The starting design is an antibody Fv set against an EVE domain-containing protein from Acidobacteriota, with both chains meeting around a target loop. All structures and effects here are computed: a prediction model, not an experiment, decides each outcome.

Target: MPNYWFFLTDPEDYHLDELFAKKTEVWDGVLGSVAQKYLGAIRKGDKIIGYHTAPDKCVYAVLEATSEPYQNPELEQKNLVIKLRGVARFKRVVPLAELKANPLLKQMKLFKMFRPIAVSPLTSAEYQEIYRLGGLNSE

Starting design: VH: QVQLVQSGAEVKKPGASVKVSCKAFGYTFTEYDIHWVRQAPGQGLEWVGWIDTYEGNTNYAQKFQGRVTMTRDTSISTAYMELSRLRSDDTAVYYCARADFFTASADIWGQGTMVTVSS VL: DIQMTQSPSSVSASVGDRVTIACRASESVSKYLNWYQQRPGKAPQLLIYAAKKLQSGVPSRFSGSGSGTDFTLTINSLQPEDFATYYCQQTDGYTATFGGGTKLEIK

A model of the two together, with the target as the first chain:
């Protein structure tokens, strides 16, 4: 069974549509040590909810890890990167306010942190609920 | 205009609890988070924890886990910090500060509340 | 917890001097590093946020630099009102943590 993750990106810097256009992409913007620890736990095949920060403030797409985490070859200091692909855009974007109001999502790791962090884990149940809210529900 | 006003100084015995209030004026209380920071006499600043004023989510420094509870009452724009099982080394000035969620930078601070724990 | 090491612990300087204060994180905190000034008997005041951004109303003689683990606060052309204690704070860990402080004394 894959693990599940929640990723933040600024759509003005990198819009997730670019990932779908390019088939696969190196995700190299994760700089903080806490986010790096979570990134290091991702494995190939893991599923990811992609979230656009301000101005959009919504979940946008499902992504998939296409590699294990590895050292960024362009940096001397320790910094892991990962390859991703776009799996599906949500048929309906889900605003942050709707996530916060959902009782099934109240325990999300992201909501327990005093500042938003770029990479955080989801439970399988949390992933499935967000997937359903995004209009991708097969059952 | 924009300010945080805290409750007055407290003197407590070891083992007791204290609840400090922090009332917000001049801004929309639920648009900013509240952080609590303490400072023992002659010492540096120590982060105690945070509360999301909109939903009430909290996160505490590890050394306070199990002893601190942060709450808020949005109807009166007030945050609270309760610290239990007080020890003499909890003697400090306790500050509340409002902070932006995205940077956690605290731009407005309360005046501080001195809590003295002595036998 | 991410540990913050601040140096020097104290410094004496004259009006007009340039003073540099260093802050080192035990782990990368990206750009999420704040600087506060605390005058004796007063609550702290925000000077710099996000490592480099000057808070509104703070004089331009204050500047911040760095990212990752190594950060610097610089005060150019020191003024009498700048005698205070300065704290860095990281906000990228599971908890926020402050440096130990730097006391700036004006000769």
């Amino acid at each position: 069974m894959p693990n599940y993750w929640f990723f933040l990106t600024d759509p003005e810097d990198y819009h997730l549509d670019e990932l779908f256009a390019k088939k696969t992409e190196v995700w190299d913007g994760v700089l903080g040590s806490v986010a790096q620890k979570y990134l290091g736990a991702i494995r190939k095949g893991d599923k990811i909810i992609g979230y656009h920060t301000a101005p959009d403030k919504c979940v946008y797409a499902v992504l998939e890890a296409t590699s294990e985490p590895y050292q960024n070859p362009e940096l001397e200091q320790k910094n892991l990167v990962i390859k991703l692909r776009g799996v599906a855009r949500f048929k309906r974007v889900v605003p942050l306010a709707e996530l916060k109001a959902n009782p099934l999502l109240k325990q999300m790791k992201l909501f327990k942190m005093f500042r938003p962090i770029a990479v955080s884990p989801l439970t399988s149940a949390e992933y499935q609920e967000i997937y359903r809210l995004g209009g991708l529900n097969s059952e | 205009q924009v300010q945080l006003v805290q409750s007055g100084a407290e003197v407590k015995k070891p083992g007791a609890s204290v609840k400090v209030s922090c009332k917000a004026f001049g801004y929309t209380f639920t648009e900013y988070d509240i952080h609590w920071v303490r400072q023992a006499p002659g010492q540096g600043l120590e982060w105690v924890g945070w509360i999301d004023t909109y939903e009430g989510n909290t996160n505490y420094a590890q050394k306070f886990q199990g002893r601190v509870t942060m709450t808020r009452d949005t109807s009166i724009s007030t945050a609270y910090m309760e610290l239990s099982r007080l020890r003499s080394d909890d003697t400090a000035v306790y500050y509340c500060a409002r902070a932006d969620f995205f940077t956690a930078s605290a731009d407005i601070w309360g005046q501080g509340t001195m809590v003295t724990v002595s036998s | 917890d991410i540990q913050m090491t601040q140096s020097p612990s104290s410094v004496s300087a004259s009006v007009g001097d340039r003073v540099t204060i260093a802050c080192r994180a035990s782990e990368s905190v990206s750009k999420y590093l704040n600087w506060y000034q605390q005058r004796p008997g007063k609550a702290p005041q925000l000077l710099i946020y996000a490592a480099k951004k000057l808070q509104s109303g703070v004089p331009s003689r204050f500047s911040g630099s760095g990212s990752g683990t190594d950060f610097t606060l610089t005060i150019n052309s020191l003024q009498p009102e700048d005698f205070a204690t300065y704290y860095c704070q990281q906000t990228d860990g599971y908890t926020a943590t402050f440096g130990g402080g730097t006391k700036l004394e004006i000769k």

Numbering runs sequentially along each chain. Binder residues are marked heavy or light, and all others are the target's. Target Phe114 lies among heavy His35, Trp47, Trp50 and Ala104 and light Thr91 and Ala96. Beside it, Arg115 meets the light chain and Pro116 meets CDR-H3, while CDR-L1 runs along Leu31 and Ser33.

## Heavy Ala104 to serine

Heavy Ala104, in CDR-H3, rests against target Phe114. What does serine in its place do?

Result: The candidate ranks worse and is set aside. It has no reliable pose, but a polar hydroxyl may be unwelcome beside the nonpolar ring.

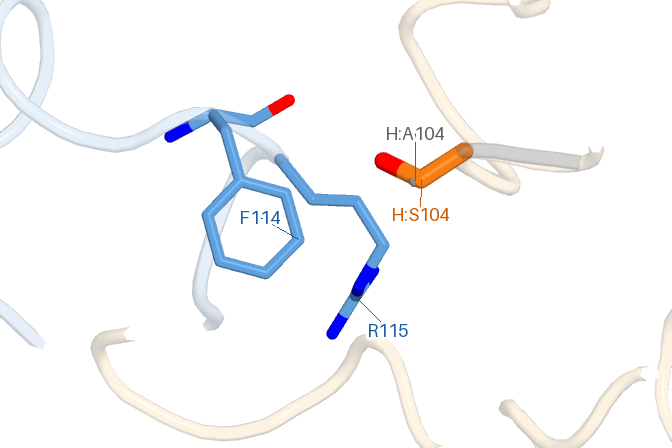
Serine (orange) in place of heavy Ala104 (gray), overlaid on the earlier pose, with target Phe114 and Arg115 (blue). These views use one predicted model apiece and draw its polar contacts as dashes; the description keeps to bonds found in a majority of the models.

## Heavy Phe102 to proline

What about proline in place of heavy Phe102, a CDR-H3 residue lying against target Pro116?

Result: It is predicted to bind far worse, and the model cannot place it with confidence. Proline removes the aromatic ring and restricts the backbone, and either change could be responsible.

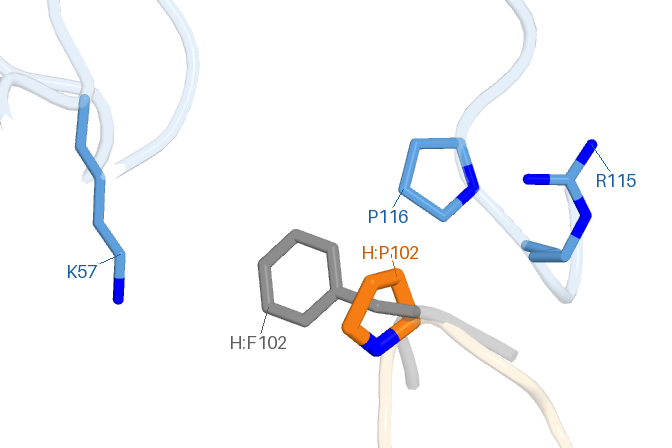
Proline in place of heavy Phe102, overlaid on the earlier pose, with target Lys57, Arg115 and Pro116.

## Heavy Asn59 to glutamate

Heavy Asn59, in CDR-H2, only grazes target Lys112 and Phe114. How does glutamate fare here?

Result: It ranks about the same and is not kept. The glutamate brushes Lys112 without forming a salt bridge, and heavy Phe101 gains contact with Leu96. The position seems too loosely engaged for the charge to matter.

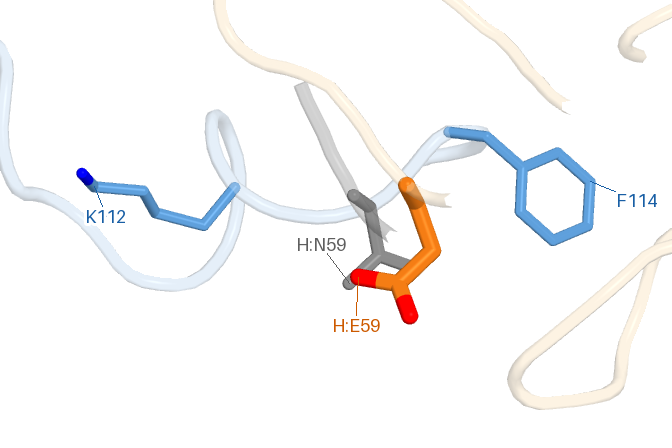
Glutamate in place of heavy Asn59, with target Lys112 and Phe114.

## Light Tyr94 to alanine

In CDR-L3, light Tyr94 leans on target Val34 and Met113. What happens with alanine in its place?

Result: The modelled interface deteriorates sharply, leaving no dependable pose. A methyl group probably cannot cover these hydrophobic side chains as the ring does.

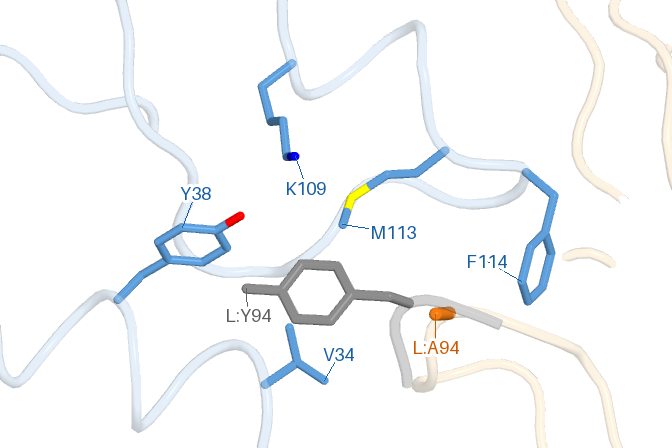
Alanine in place of light Tyr94, with target Val34, Tyr38 and Met113.

## Light Asp92 to serine

Light Asp92, in CDR-L3, forms a salt bridge with target Arg115. How does serine compare?

Result: This candidate is a far poorer predicted binder. Its placement is uncertain, but the lost charge is a likely cause, since serine can hydrogen-bond yet cannot form an ion pair.

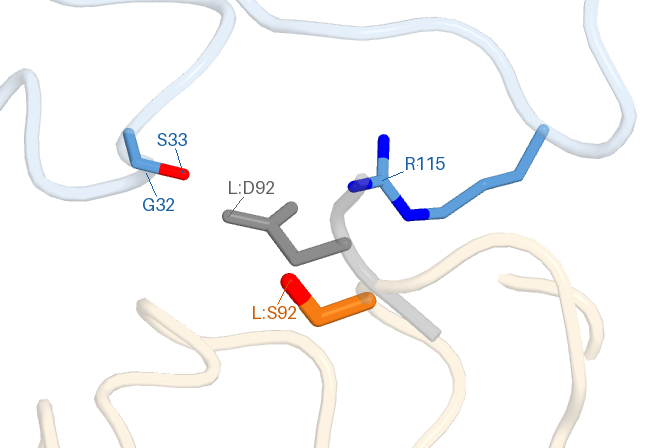
Serine in place of light Asp92, with target Gly32, Ser33 and Arg115.

## Light Tyr32 to asparagine

What comes of asparagine in place of light Tyr32, the CDR-L1 residue lying against target Arg115?

Result: The design ranks far worse, with no trustworthy pose. An aromatic face suits arginine's flat, charged end, and a small amide probably cannot give the same support.

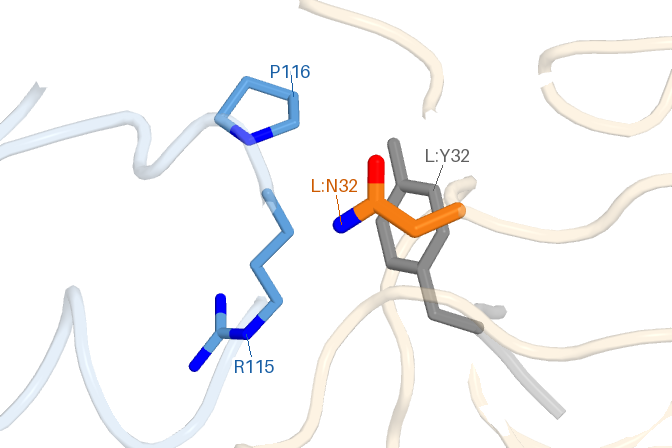
Asparagine in place of light Tyr32, with target Arg115 and Pro116.

## Light Ser28 to threonine

Light Ser28, in CDR-L1, hydrogen-bonds to the backbone of target Leu31, while its own backbone bonds to the backbone and side chain of Ser33. What does threonine do here?

Result: It is predicted to bind worse. Threonine touches Leu31, but the hydrogen bonds are gone, as is the contact between light Ser30 and Leu31. Branching next to the backbone may push the loop out of alignment.

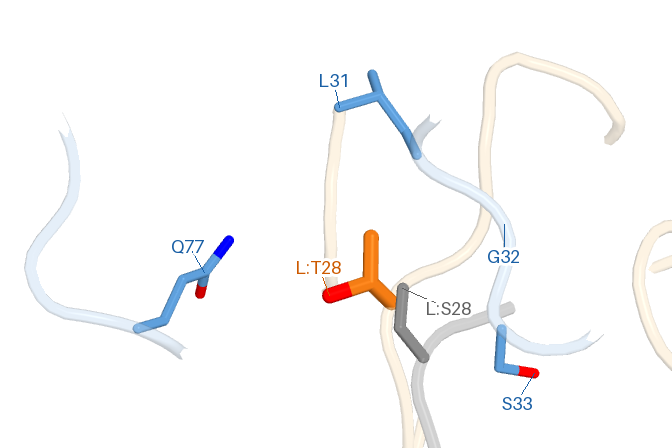
Threonine in place of light Ser28, with target Leu31, Gly32 and Ser33.

## Light Ser28 to arginine

How does arginine fare in place of the same light Ser28, with its bonds to target Leu31 and Ser33?

Result: The ranking is essentially unchanged, so the start remains the best design so far. Arginine preserves the hydrogen bonding and adds a bond to Gln77, to no evident benefit. Taken with threonine, this suggests that the bonding pattern matters more than side-chain size.

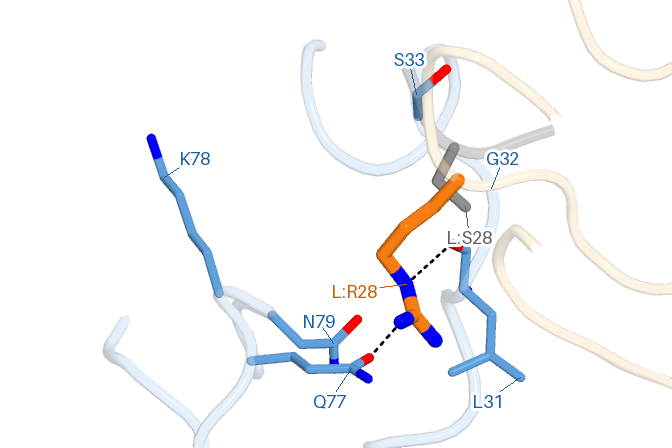
Arginine in place of light Ser28, with target Leu31, Ser33 and Gln77.

## Heavy Phe101 to tyrosine

Heavy Phe101, in CDR-H3, sits against target Pro116. What happens with tyrosine in its place?

Result: The candidate is predicted to bind far better and becomes the best design so far. The ring still meets Pro116, so the contacts do not explain the gain. The added hydroxyl may suit polar groups nearby.

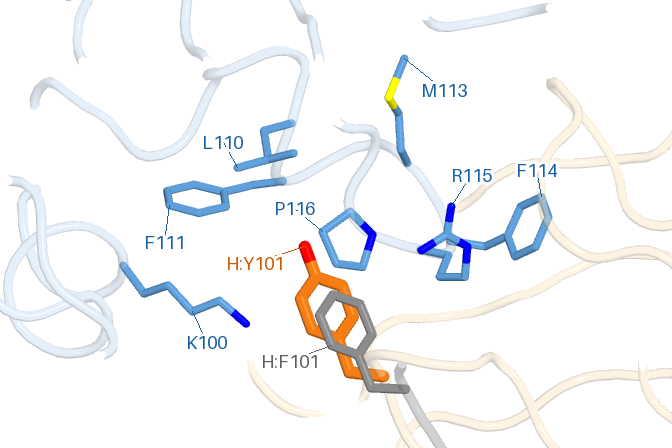
Tyrosine in place of heavy Phe101, with target Lys100, Leu110, Phe114 and Pro116.

## Heavy Phe102 to isoleucine

With heavy Tyr101 carried forward, heavy Phe102 touches target Pro116 and hydrogen-bonds through its backbone to Arg115. What about isoleucine in place of this phenylalanine?

Result: It ranks far worse. Isoleucine keeps the backbone bond but meets target Tyr51, Thr53 and Leu96 instead of Pro116. As proline also fares poorly here, the site appears to favor an aromatic ring against Pro116 over hydrophobic contact in general.

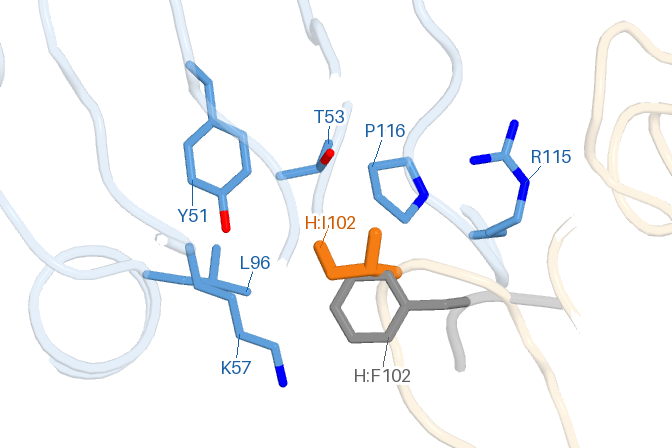
Isoleucine in place of heavy Phe102, with target Tyr51, Thr53, Leu96, Arg115 and Pro116.

## Heavy Asp33 to tryptophan

Heavy Asp33, in CDR-H1, makes only glancing contact with target Phe114. What does tryptophan in its place do?

Result: By the model, the candidate is far less likely to bind. No reliable pose shows why, though the bulky ring may crowd the pocket around Phe114, or the lost charge may matter.

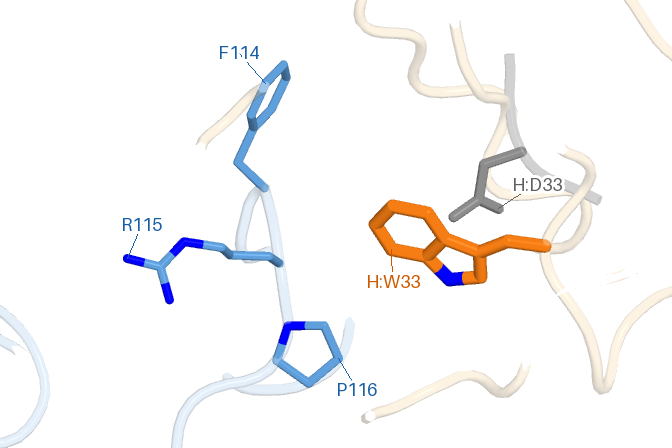
Tryptophan in place of heavy Asp33, with target Phe114, Arg115 and Pro116.

## Light Ala96 to tryptophan

Light Ala96, in CDR-L3, lies directly against target Phe114. How does tryptophan compare?

Result: The modelled interface deteriorates greatly, and the pose is uncertain. Alanine probably leaves room for the target's ring, which tryptophan would take up.

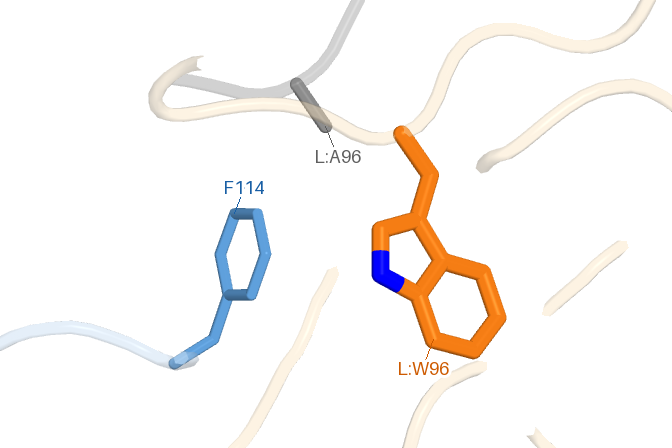
Tryptophan in place of light Ala96, with target Phe114.

## Light Asp92 to tyrosine

What follows from tyrosine in place of light Asp92, the salt-bridge partner of target Arg115?

Result: The mutation gives a far poorer predicted binder that the model cannot reliably position. Neither small serine nor aromatic tyrosine stands in for aspartate, which points to the negative charge as the important feature.

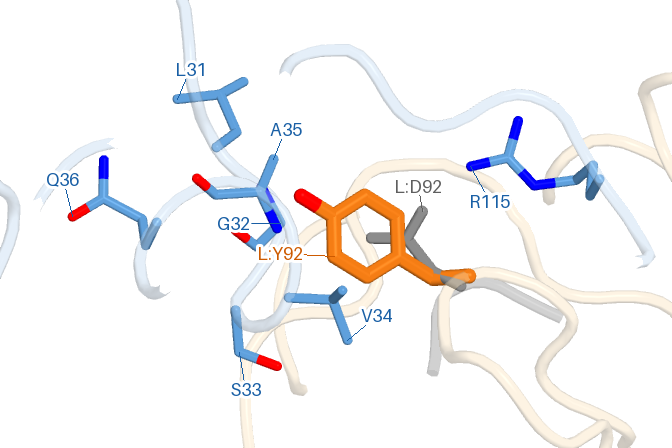
Tyrosine in place of light Asp92, overlaid on the earlier pose, with target Ser33, Val34 and Arg115.

## Heavy Glu55 to asparagine

Heavy Glu55, in CDR-H2, just brushes target Lys100 and Lys106. What happens with asparagine in its place?

Result: The modelled interface improves, and the mutation is kept. Asparagine lies against Lys106 and hydrogen-bonds to it through its own backbone. Heavy Asn57 gains a bond to the Lys106 backbone, heavy Tyr54 reaches Ala101, and heavy Tyr101 meets Lys100. Glutamate forms no salt bridge with either lysine, so giving up its charge may cost little, while the shorter side chain may let the loop settle closer.

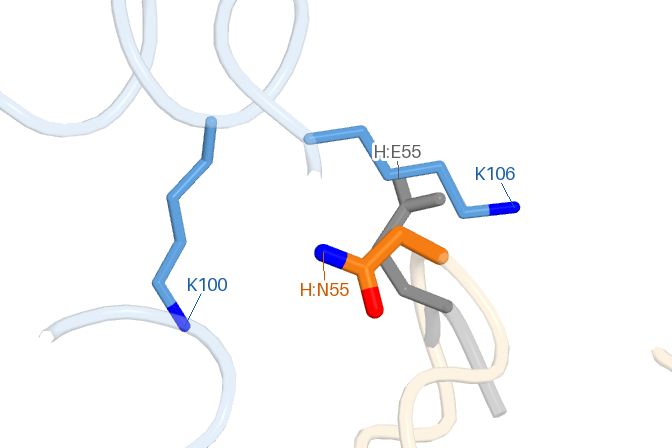
Asparagine in place of heavy Glu55, with target Lys100 and Lys106.

## The resulting design

The best design overall carries tyrosine in place of heavy Phe101 and asparagine in place of heavy Glu55. It ranks far better than the start, and its interface is predicted with confidence.

Final design: VH: QVQLVQSGAEVKKPGASVKVSCKAFGYTFTEYDIHWVRQAPGQGLEWVGWIDTYNGNTNYAQKFQGRVTMTRDTSISTAYMELSRLRSDDTAVYYCARADYFTASADIWGQGTMVTVSS VL: DIQMTQSPSSVSASVGDRVTIACRASESVSKYLNWYQQRPGKAPQLLIYAAKKLQSGVPSRFSGSGSGTDFTLTINSLQPEDFATYYCQQTDGYTATFGGGTKLEIK

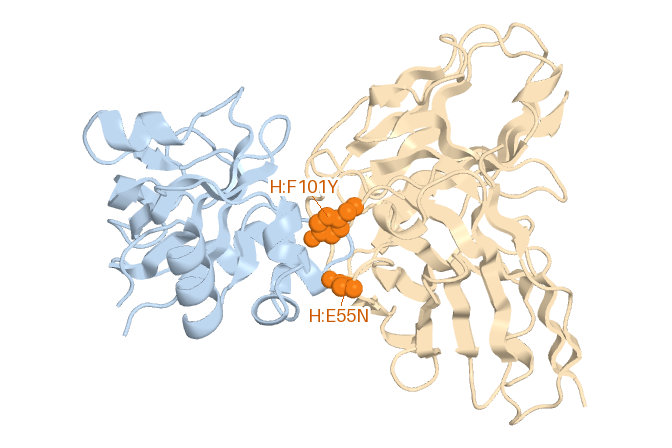
The final complex, with the target pale blue, the binder pale orange, and heavy Asn55 and Tyr101 as orange spheres.

What does this target want from a binder? The predictions favor a close fit around Phe114, Arg115 and Pro116. For Phe114, that means a pocket lined by heavy His35, Trp47 and Trp50, with small nonpolar side chains at heavy 104 and light 96. For Arg115, it means a negative charge at light 92 and an aromatic ring at light 32. Pro116 is best met by phenylalanine at heavy 102 and tyrosine at heavy 101, which in the final model also hydrogen-bonds to the backbone of target Leu110.

Around this core, the predictions favor a large ring at light 94 over Val34 and Met113, a residue at light 28 that preserves the bonds to Leu31 and Ser33, and asparagine at heavy 55 beside Lys106. They disfavor tryptophan at heavy 33 or light 96, serine at heavy 104, threonine at light 28, a neutral residue at light 92, and removing the rings at heavy 102, light 32 or light 94.